# Side-chain replacements in a minibinder against an archaeal RidA protein

The target is a RidA family protein from a Nitrososphaeria archaeon.

Target sequence: MVRFMTELRRHFSPSFGRRPYVSHATIVGDLVFVCGMGPNDLDADVEIQTEQTIMNIKTILEEVGSSLSKVAKVVVYLKDVSDYERMNNVYSKYFTDNPPARTCVQSTSPLHYLGQRVEMDVIAVIDRGSREKEVKHI

Starting binder sequence: GLEKRLANSQVNYQMLADDLGLLQAELAEAQAKGNSAKIREQIKITKDKIAATQKQMADIAQKMVRLRAMIAEANS

Computed backbone of the complex, before any changes:
Amino acid sequence: MVRFMTELRRHFSPSFGRRPYVSHATIVGDLVFVCGMGPNDLDADVEIQTEQTIMNIKTILEEVGSSLSKVAKVVVYLKDVSDYERMNNVYSKYFTDNPPARTCVQSTSPLHYLGQRVEMDVIAVIDRGSREKEVKHI
Amino acid sequence: GLEKRLANSQVNYQMLADDLGLLQAELAEAQAKGNSAKIREQIKITKDKIAATQKQMADIAQKMVRLRAMIAEANS
Repeated sequence: MVRFMTELRRHFSPSFGRRPYVSHATIVGDLVFVCGMGPNDLDADVEIQTEQTIMNIKTILEEVGSSLSKVAKVVVYLKDVSDYERMNNVYSKYFTDNPPARTCVQSTSPLHYLGQRVEMDVIAVIDRGSREKEVKHI
Repeated sequence: GLEKRLANSQVNYQMLADDLGLLQAELAEAQAKGNSAKIREQIKITKDKIAATQKQMADIAQKMVRLRAMIAEANS
């Protein structure tokens, strides 16, 4: 008897450093789970940090065959909730049409690096039209 | 201020140095396991992570040089 199984795939981006015990993304069926991502410039204001964070997520999504337009869920972690509206002003430029579900929370210090004001993780959908579902045969 | 940014940069640099140490240990373990295609792919991925981490550390080191110069100028 042979049954099809959904595989768990792990993606390690060549674009970013990471601890050995964290994948940049995992893929289960049509879903991509992206790890918490942050900005590049830790001295920048929250607007620049938000944009960089979203662009870094975009890089990982594109490496695995997804895109920002295919994001289903975002979790936003703020160092300080007073940055909420400033973060939103940038966030809304990237998630305009058919926006994803979202949770935003204030996190305890540090997010990942000192000076980091924002972090995000996402769940997205992979483009089924460009790949076959992997099947394990026994 | 400038002093806080420098202190933050010093801590962040050390966090990356610790991450680099973990990645270098992972690389050494993989290199000891033989020469299969899977092991060679693991080695390549780990080397890419090391290079990315080293670049981040170099960027922070350069920032710290600039911050130290700005602090010295402000105190002159």

All structures and binding outcomes described here are computed predictions, not measurements.

## Candidate 1

The binder takes leucine in place of Asn12, which lies against the target's Tyr113 and Leu114 and hydrogen-bonds to the Leu114 backbone. Predicted affinity falls, and the starting design is kept. No reliable binding position emerges. Leucine is close to asparagine in size but has no polar group, so the missing hydrogen bond is a likely cause.

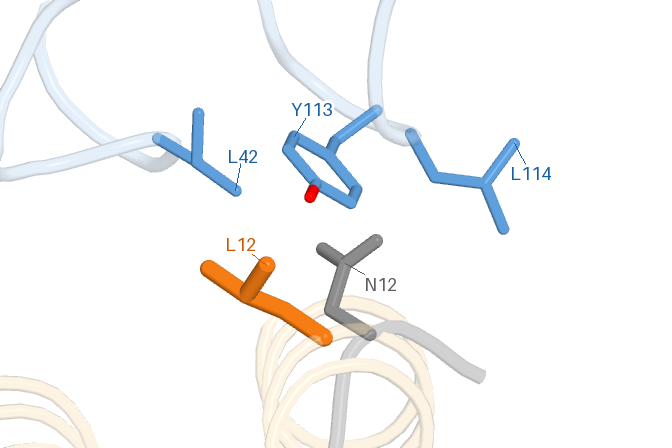
Leucine in place of binder Asn12 near target Leu42, Tyr113 and Leu114, with the old side chain gray, the new one orange and target residues blue. Dashes in these pictures mark polar contacts in a single prediction; the text goes by what most predictions agree on, which may be fewer bonds.

## Candidate 2

Tryptophan goes in place of binder Val11, which rests on target Leu114, and lysine in place of binder Gln56, which grazes target Gly17 and Tyr113. The pair is expected to hurt and is dropped. The binder's placement becomes uncertain; added bulk or added charge could be responsible.

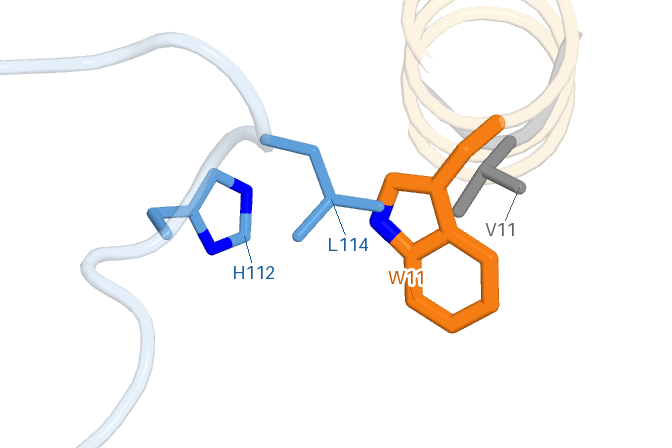
Tryptophan in place of binder Val11, with target His112 and Leu114.

## Candidate 3

On the binder's second helix, leucine stands in place of Lys49, which contacts target Phe12. Predicted affinity is far higher, making this the best design so far. Leucine meets both Phe12 and Arg18 of the target, and binder Gln56 gains a hydrogen bond to the backbone of target Gly17. Removing a positive charge near Arg18 probably helps, and a hydrocarbon side chain suits the phenylalanine ring.

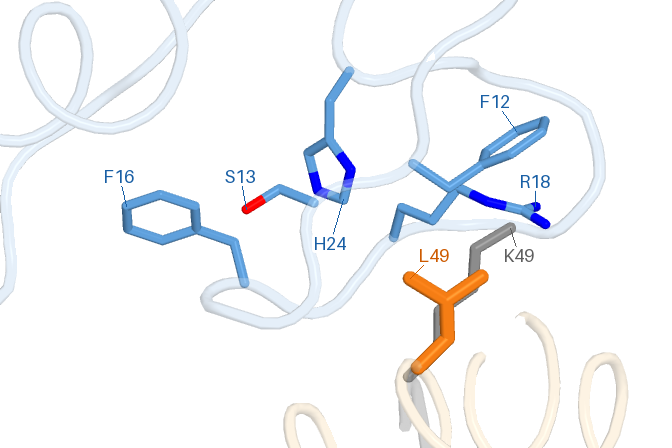
Leucine in place of binder Lys49, with target Phe12, Ser13, Phe16, Arg18 and His24.

## Candidate 4

This candidate has glutamate in place of binder Lys4, a first-helix residue with no lasting target contact. Predicted affinity is essentially unchanged, and the replacement is not kept. Glutamate is also out of contact, which may be why reversing the charge matters so little.

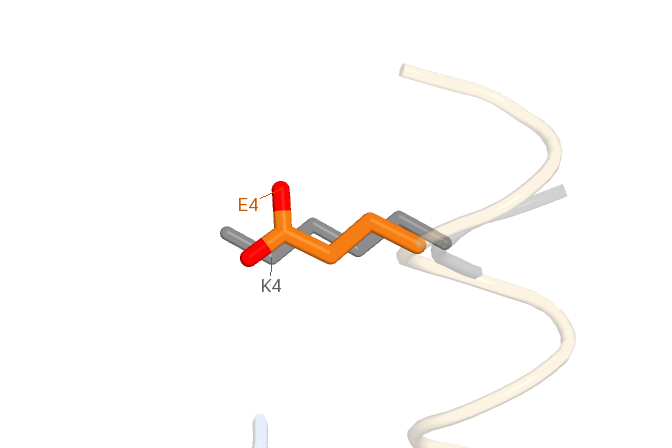
Glutamate in place of binder Lys4, with no target residue near enough to draw.

## Candidate 5

Next comes tyrosine in place of binder Thr46, which makes no consistent contact with the target. The replacement is computed to be favorable and joins Leu49 in the best design so far. The longer side chain just reaches target Pro20. Aromatic rings pair well with proline, but so faint a contact does not fully explain the gain.

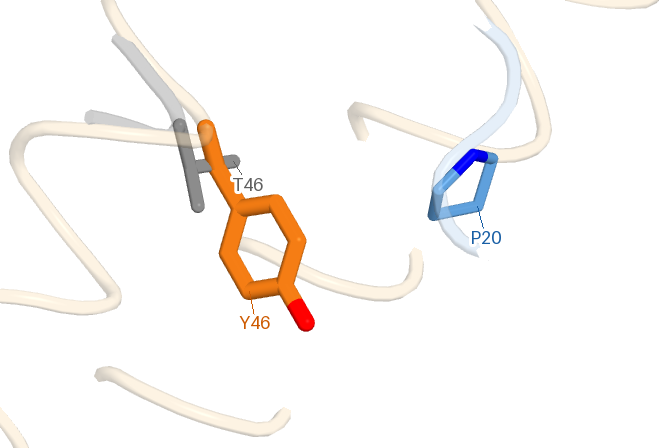
Tyrosine in place of binder Thr46, with target Pro20.

## Candidate 6

Alanine is tried in place of binder Leu49, which now lightly brushes target Phe12, Ser13, Phe16, Gly17, Arg18 and His24. Predicted affinity falls sharply, so leucine stays.

Alanine only skims target Arg18 and Pro20, and the binder shifts. Its Ile45 and Tyr46 settle on target Arg18 and Pro20 respectively, while its Met15, Asp19 and Leu22 lose their packing on target Tyr113, Arg19 and Pro20. A methyl group, able neither to fill the space nor to hydrogen-bond, seems too little to hold the original arrangement.

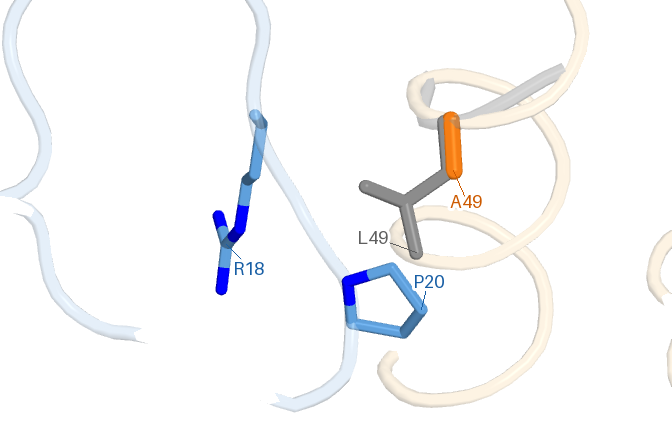
Alanine in place of binder Leu49, with target Arg18 and Pro20 and the old binder laid onto the new pose.

## Candidate 7

Glutamate in place of binder Lys4, still clear of the target, is tried again, now alongside Tyr46. It is computed to be neutral and is set aside. As before, the glutamate finds no steady partner.

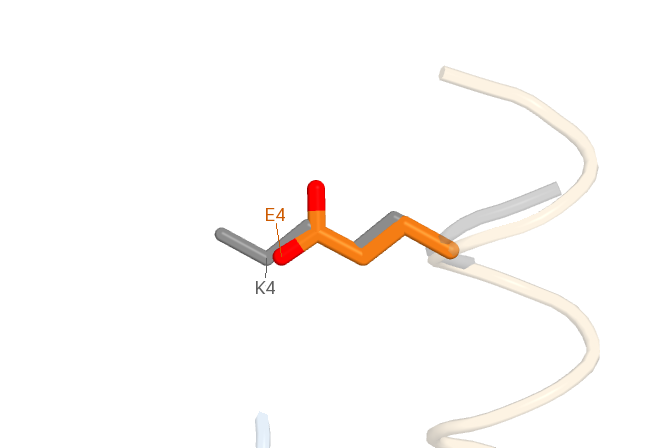
Glutamate in place of binder Lys4, with no target residue within drawing range.

## Candidate 8

The first helix receives glutamate in place of Leu23, which sits against target Pro20. This is expected to hurt greatly, and Leu23 is retained. Glutamate makes no stable contact, and firmer packing of binder Leu49 on target Arg18 does not compensate. A carboxylate favors water and is probably a poor cover for the nonpolar proline ring.

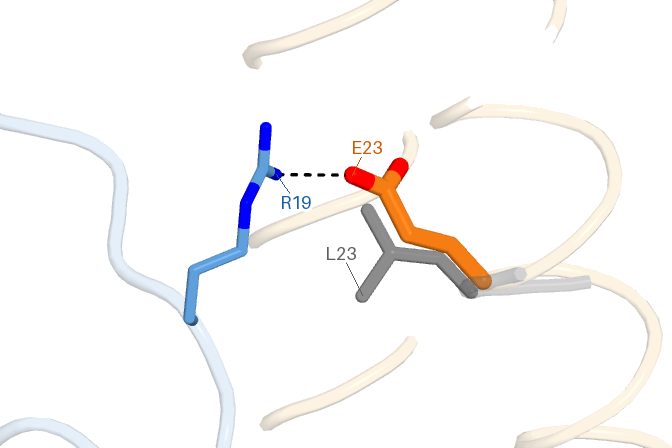
Glutamate in place of binder Leu23, with target Arg19 and the old binder laid onto the new pose.

## Candidate 9

Two replacements come together: tryptophan in place of binder Asp19, which forms a salt bridge with target Arg19, and leucine in place of binder Gln56, which hydrogen-bonds to the backbone of target Gly17. Predicted affinity is much lower, and neither is kept. The complex has no dependable predicted arrangement. Neither new side chain can reproduce its predecessor's polar interaction, but their separate costs are unknown.

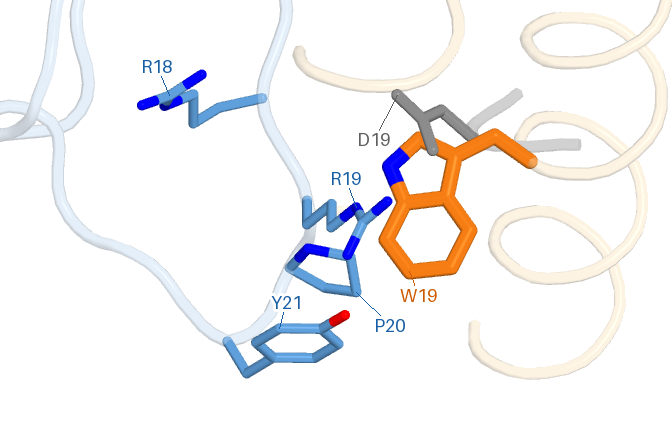
Tryptophan in place of binder Asp19, with target Arg18, Arg19, Pro20 and Tyr21.

## Candidate 10

Aspartate goes in place of binder Ala52, whose methyl group contacts target Phe16. The change is computed to be strongly unfavorable and is discarded. The binder can no longer be placed with confidence, plausibly because a larger, charged group is pressed against an aromatic ring.

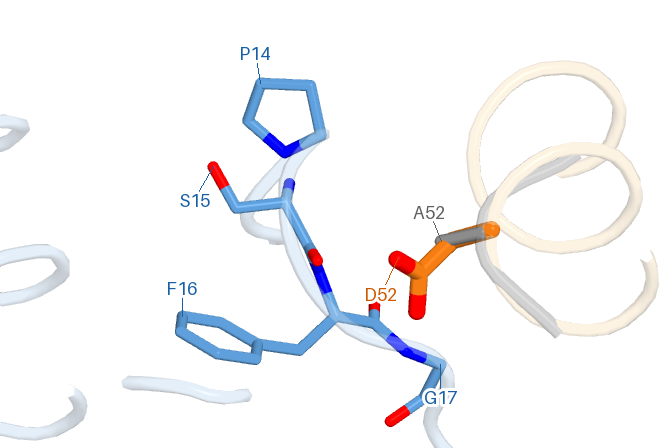
Aspartate in place of binder Ala52, laid onto the earlier design's pose, with target Pro14, Ser15, Phe16 and Gly17.

## Candidate 11

This candidate combines glutamate in place of the binder's noncontacting Lys4 with serine in place of its Leu49, which loosely touches the target's Phe12 loop and His24. Predicted affinity rises, and both replacements enter the best design so far.

Serine lies against target Arg18 and hydrogen-bonds to it. Glu4 still has no steady contact and was neutral alone in the same background, so serine is the likely source of the gain. Its hydroxyl offers a bond that alanine cannot, without lysine's positive charge.

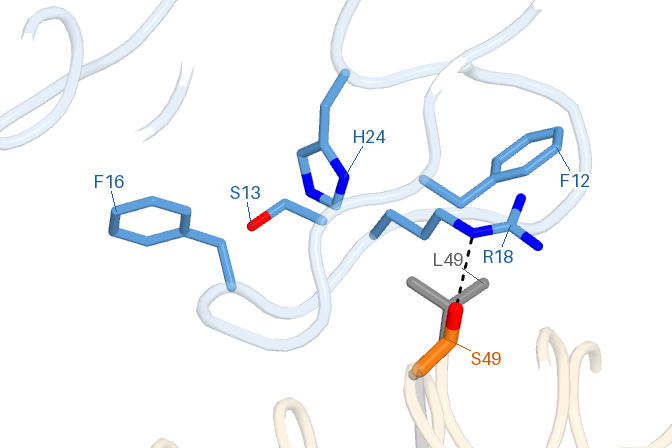
Serine in place of binder Leu49, with target Phe12, Ser13, Phe16, Arg18 and His24.

## Candidate 12

The binder takes valine in place of Met15, which contacts target His112 and Tyr113, and serine in place of Ala52, which rests on target Phe16. Predicted affinity is lower, and both are dropped.

Valine keeps Tyr113 but loses His112. Serine keeps Phe16 and adds a hydrogen bond to the backbone of target Pro14, while binder Asp48 loses its packing on that proline. Lost packing may outweigh the new bond, though neither replacement can be blamed alone.

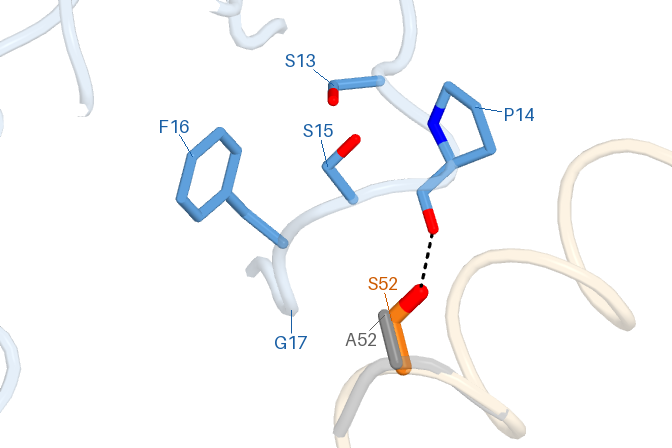
Serine in place of binder Ala52, with the target loop from Ser13 to Gly17.

## Candidate 13

Methionine stands in place of binder Leu22, another partner of target Pro20. Predicted affinity holds about level, so leucine remains. Methionine keeps Pro20 and also reaches target Tyr21, showing that an added contact need not improve the prediction.

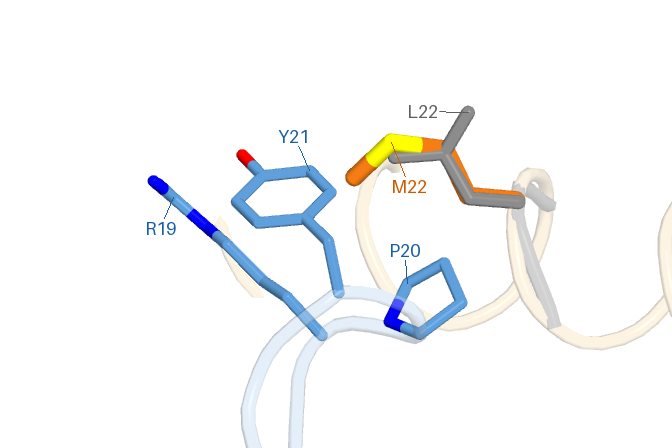
Methionine in place of binder Leu22, with target Arg19, Pro20 and Tyr21.

## Candidate 14

Here methionine goes in place of binder Leu16, which contacts target Tyr113, and arginine in place of binder Ile45, which contacts target Phe12. Together they are expected to make little difference and are not adopted. Both contacts persist, and arginine's hydrocarbon stem may substitute for isoleucine against the ring.

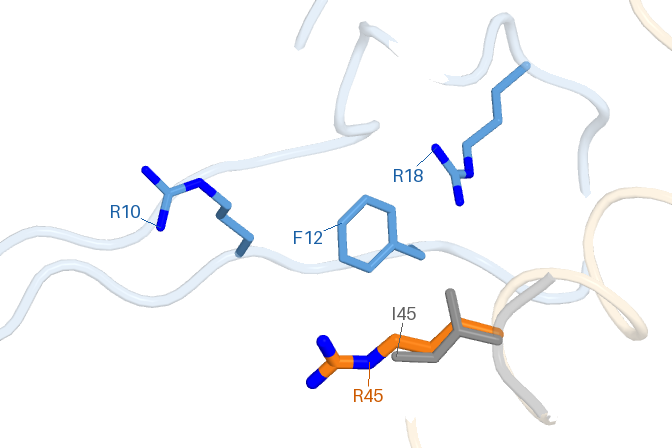
Arginine in place of binder Ile45, with target Arg10, Phe12 and Arg18.

## Candidate 15

Leucine is tried in place of binder Ile45, beside target Phe12. Predicted affinity hardly moves, and isoleucine stays. Leucine makes the same contact, suggesting that the exact branching matters little here.

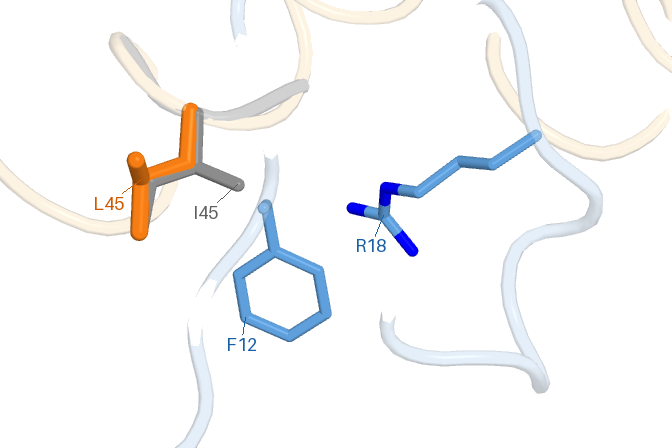
Leucine in place of binder Ile45, with target Phe12 and Arg18.

## Candidate 16

The binder takes serine in place of Asn12, which touches target Tyr113 and Leu114 and hydrogen-bonds to the Leu114 backbone. This is computed to be unfavorable, so asparagine is kept. Serine retains Tyr113 but loses both the packing and the bond with Leu114. Together with the leucine result, this suggests that the position needs both polarity and reach.

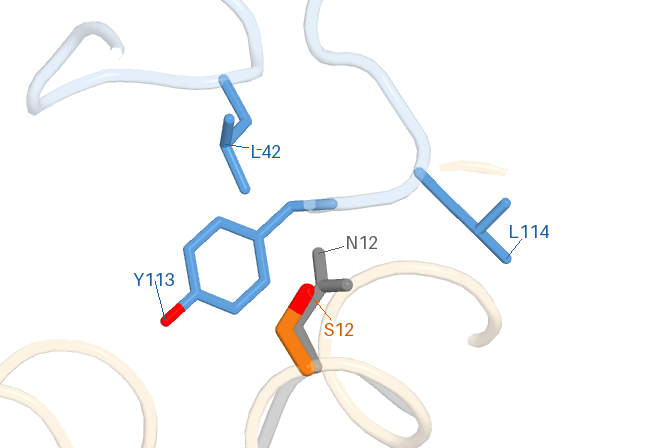
Serine in place of binder Asn12, with target Leu42, Tyr113 and Leu114.

## What this target wants from a binder

The best design overall is candidate 11, with glutamate in place of Lys4, tyrosine in place of Thr46 and serine in place of Lys49. Its interface is modelled with confidence, and its predicted affinity is far higher than that of the starting design.

Final binder sequence: GLEERLANSQVNYQMLADDLGLLQAELAEAQAKGNSAKIREQIKIYKDSIAATQKQMADIAQKMVRLRAMIAEANS

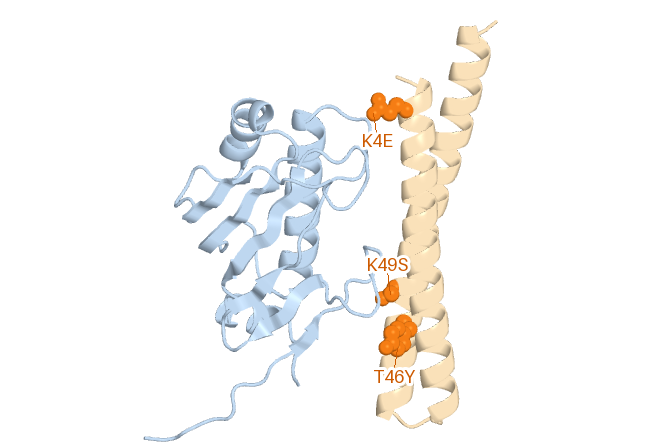
The final complex, with the target pale blue, the binder pale orange and side chains that differ from the start as orange spheres.

On the binder's first helix, the predictions favor asparagine at position 12 to reach the backbone of target Leu114, and nonpolar leucine at 23 against target Pro20. Leucine or methionine serves at 22, and position 4 accepts either charge. Tyrosine is preferred to threonine at 46 on the second helix, although its contact is marginal.

Facing target Arg18, binder position 49 does best with a hydrogen-bonding serine, followed by leucine. Position 52 favors a small, uncharged alanine against target Phe16, while position 45 is more tolerant as long as it covers target Phe12.

Binder Val11, Met15, Asp19 and Gln56 are worth preserving, though each was replaced only as part of a pair. Binder Arg5 and Lys63 both meet target Asp43, the lysine through a salt bridge, but neither was varied.

The predictions argue against carboxylates at binder positions 23 and 52, lysine or alanine at 49, and replacements that give up the backbone hydrogen bond at 12.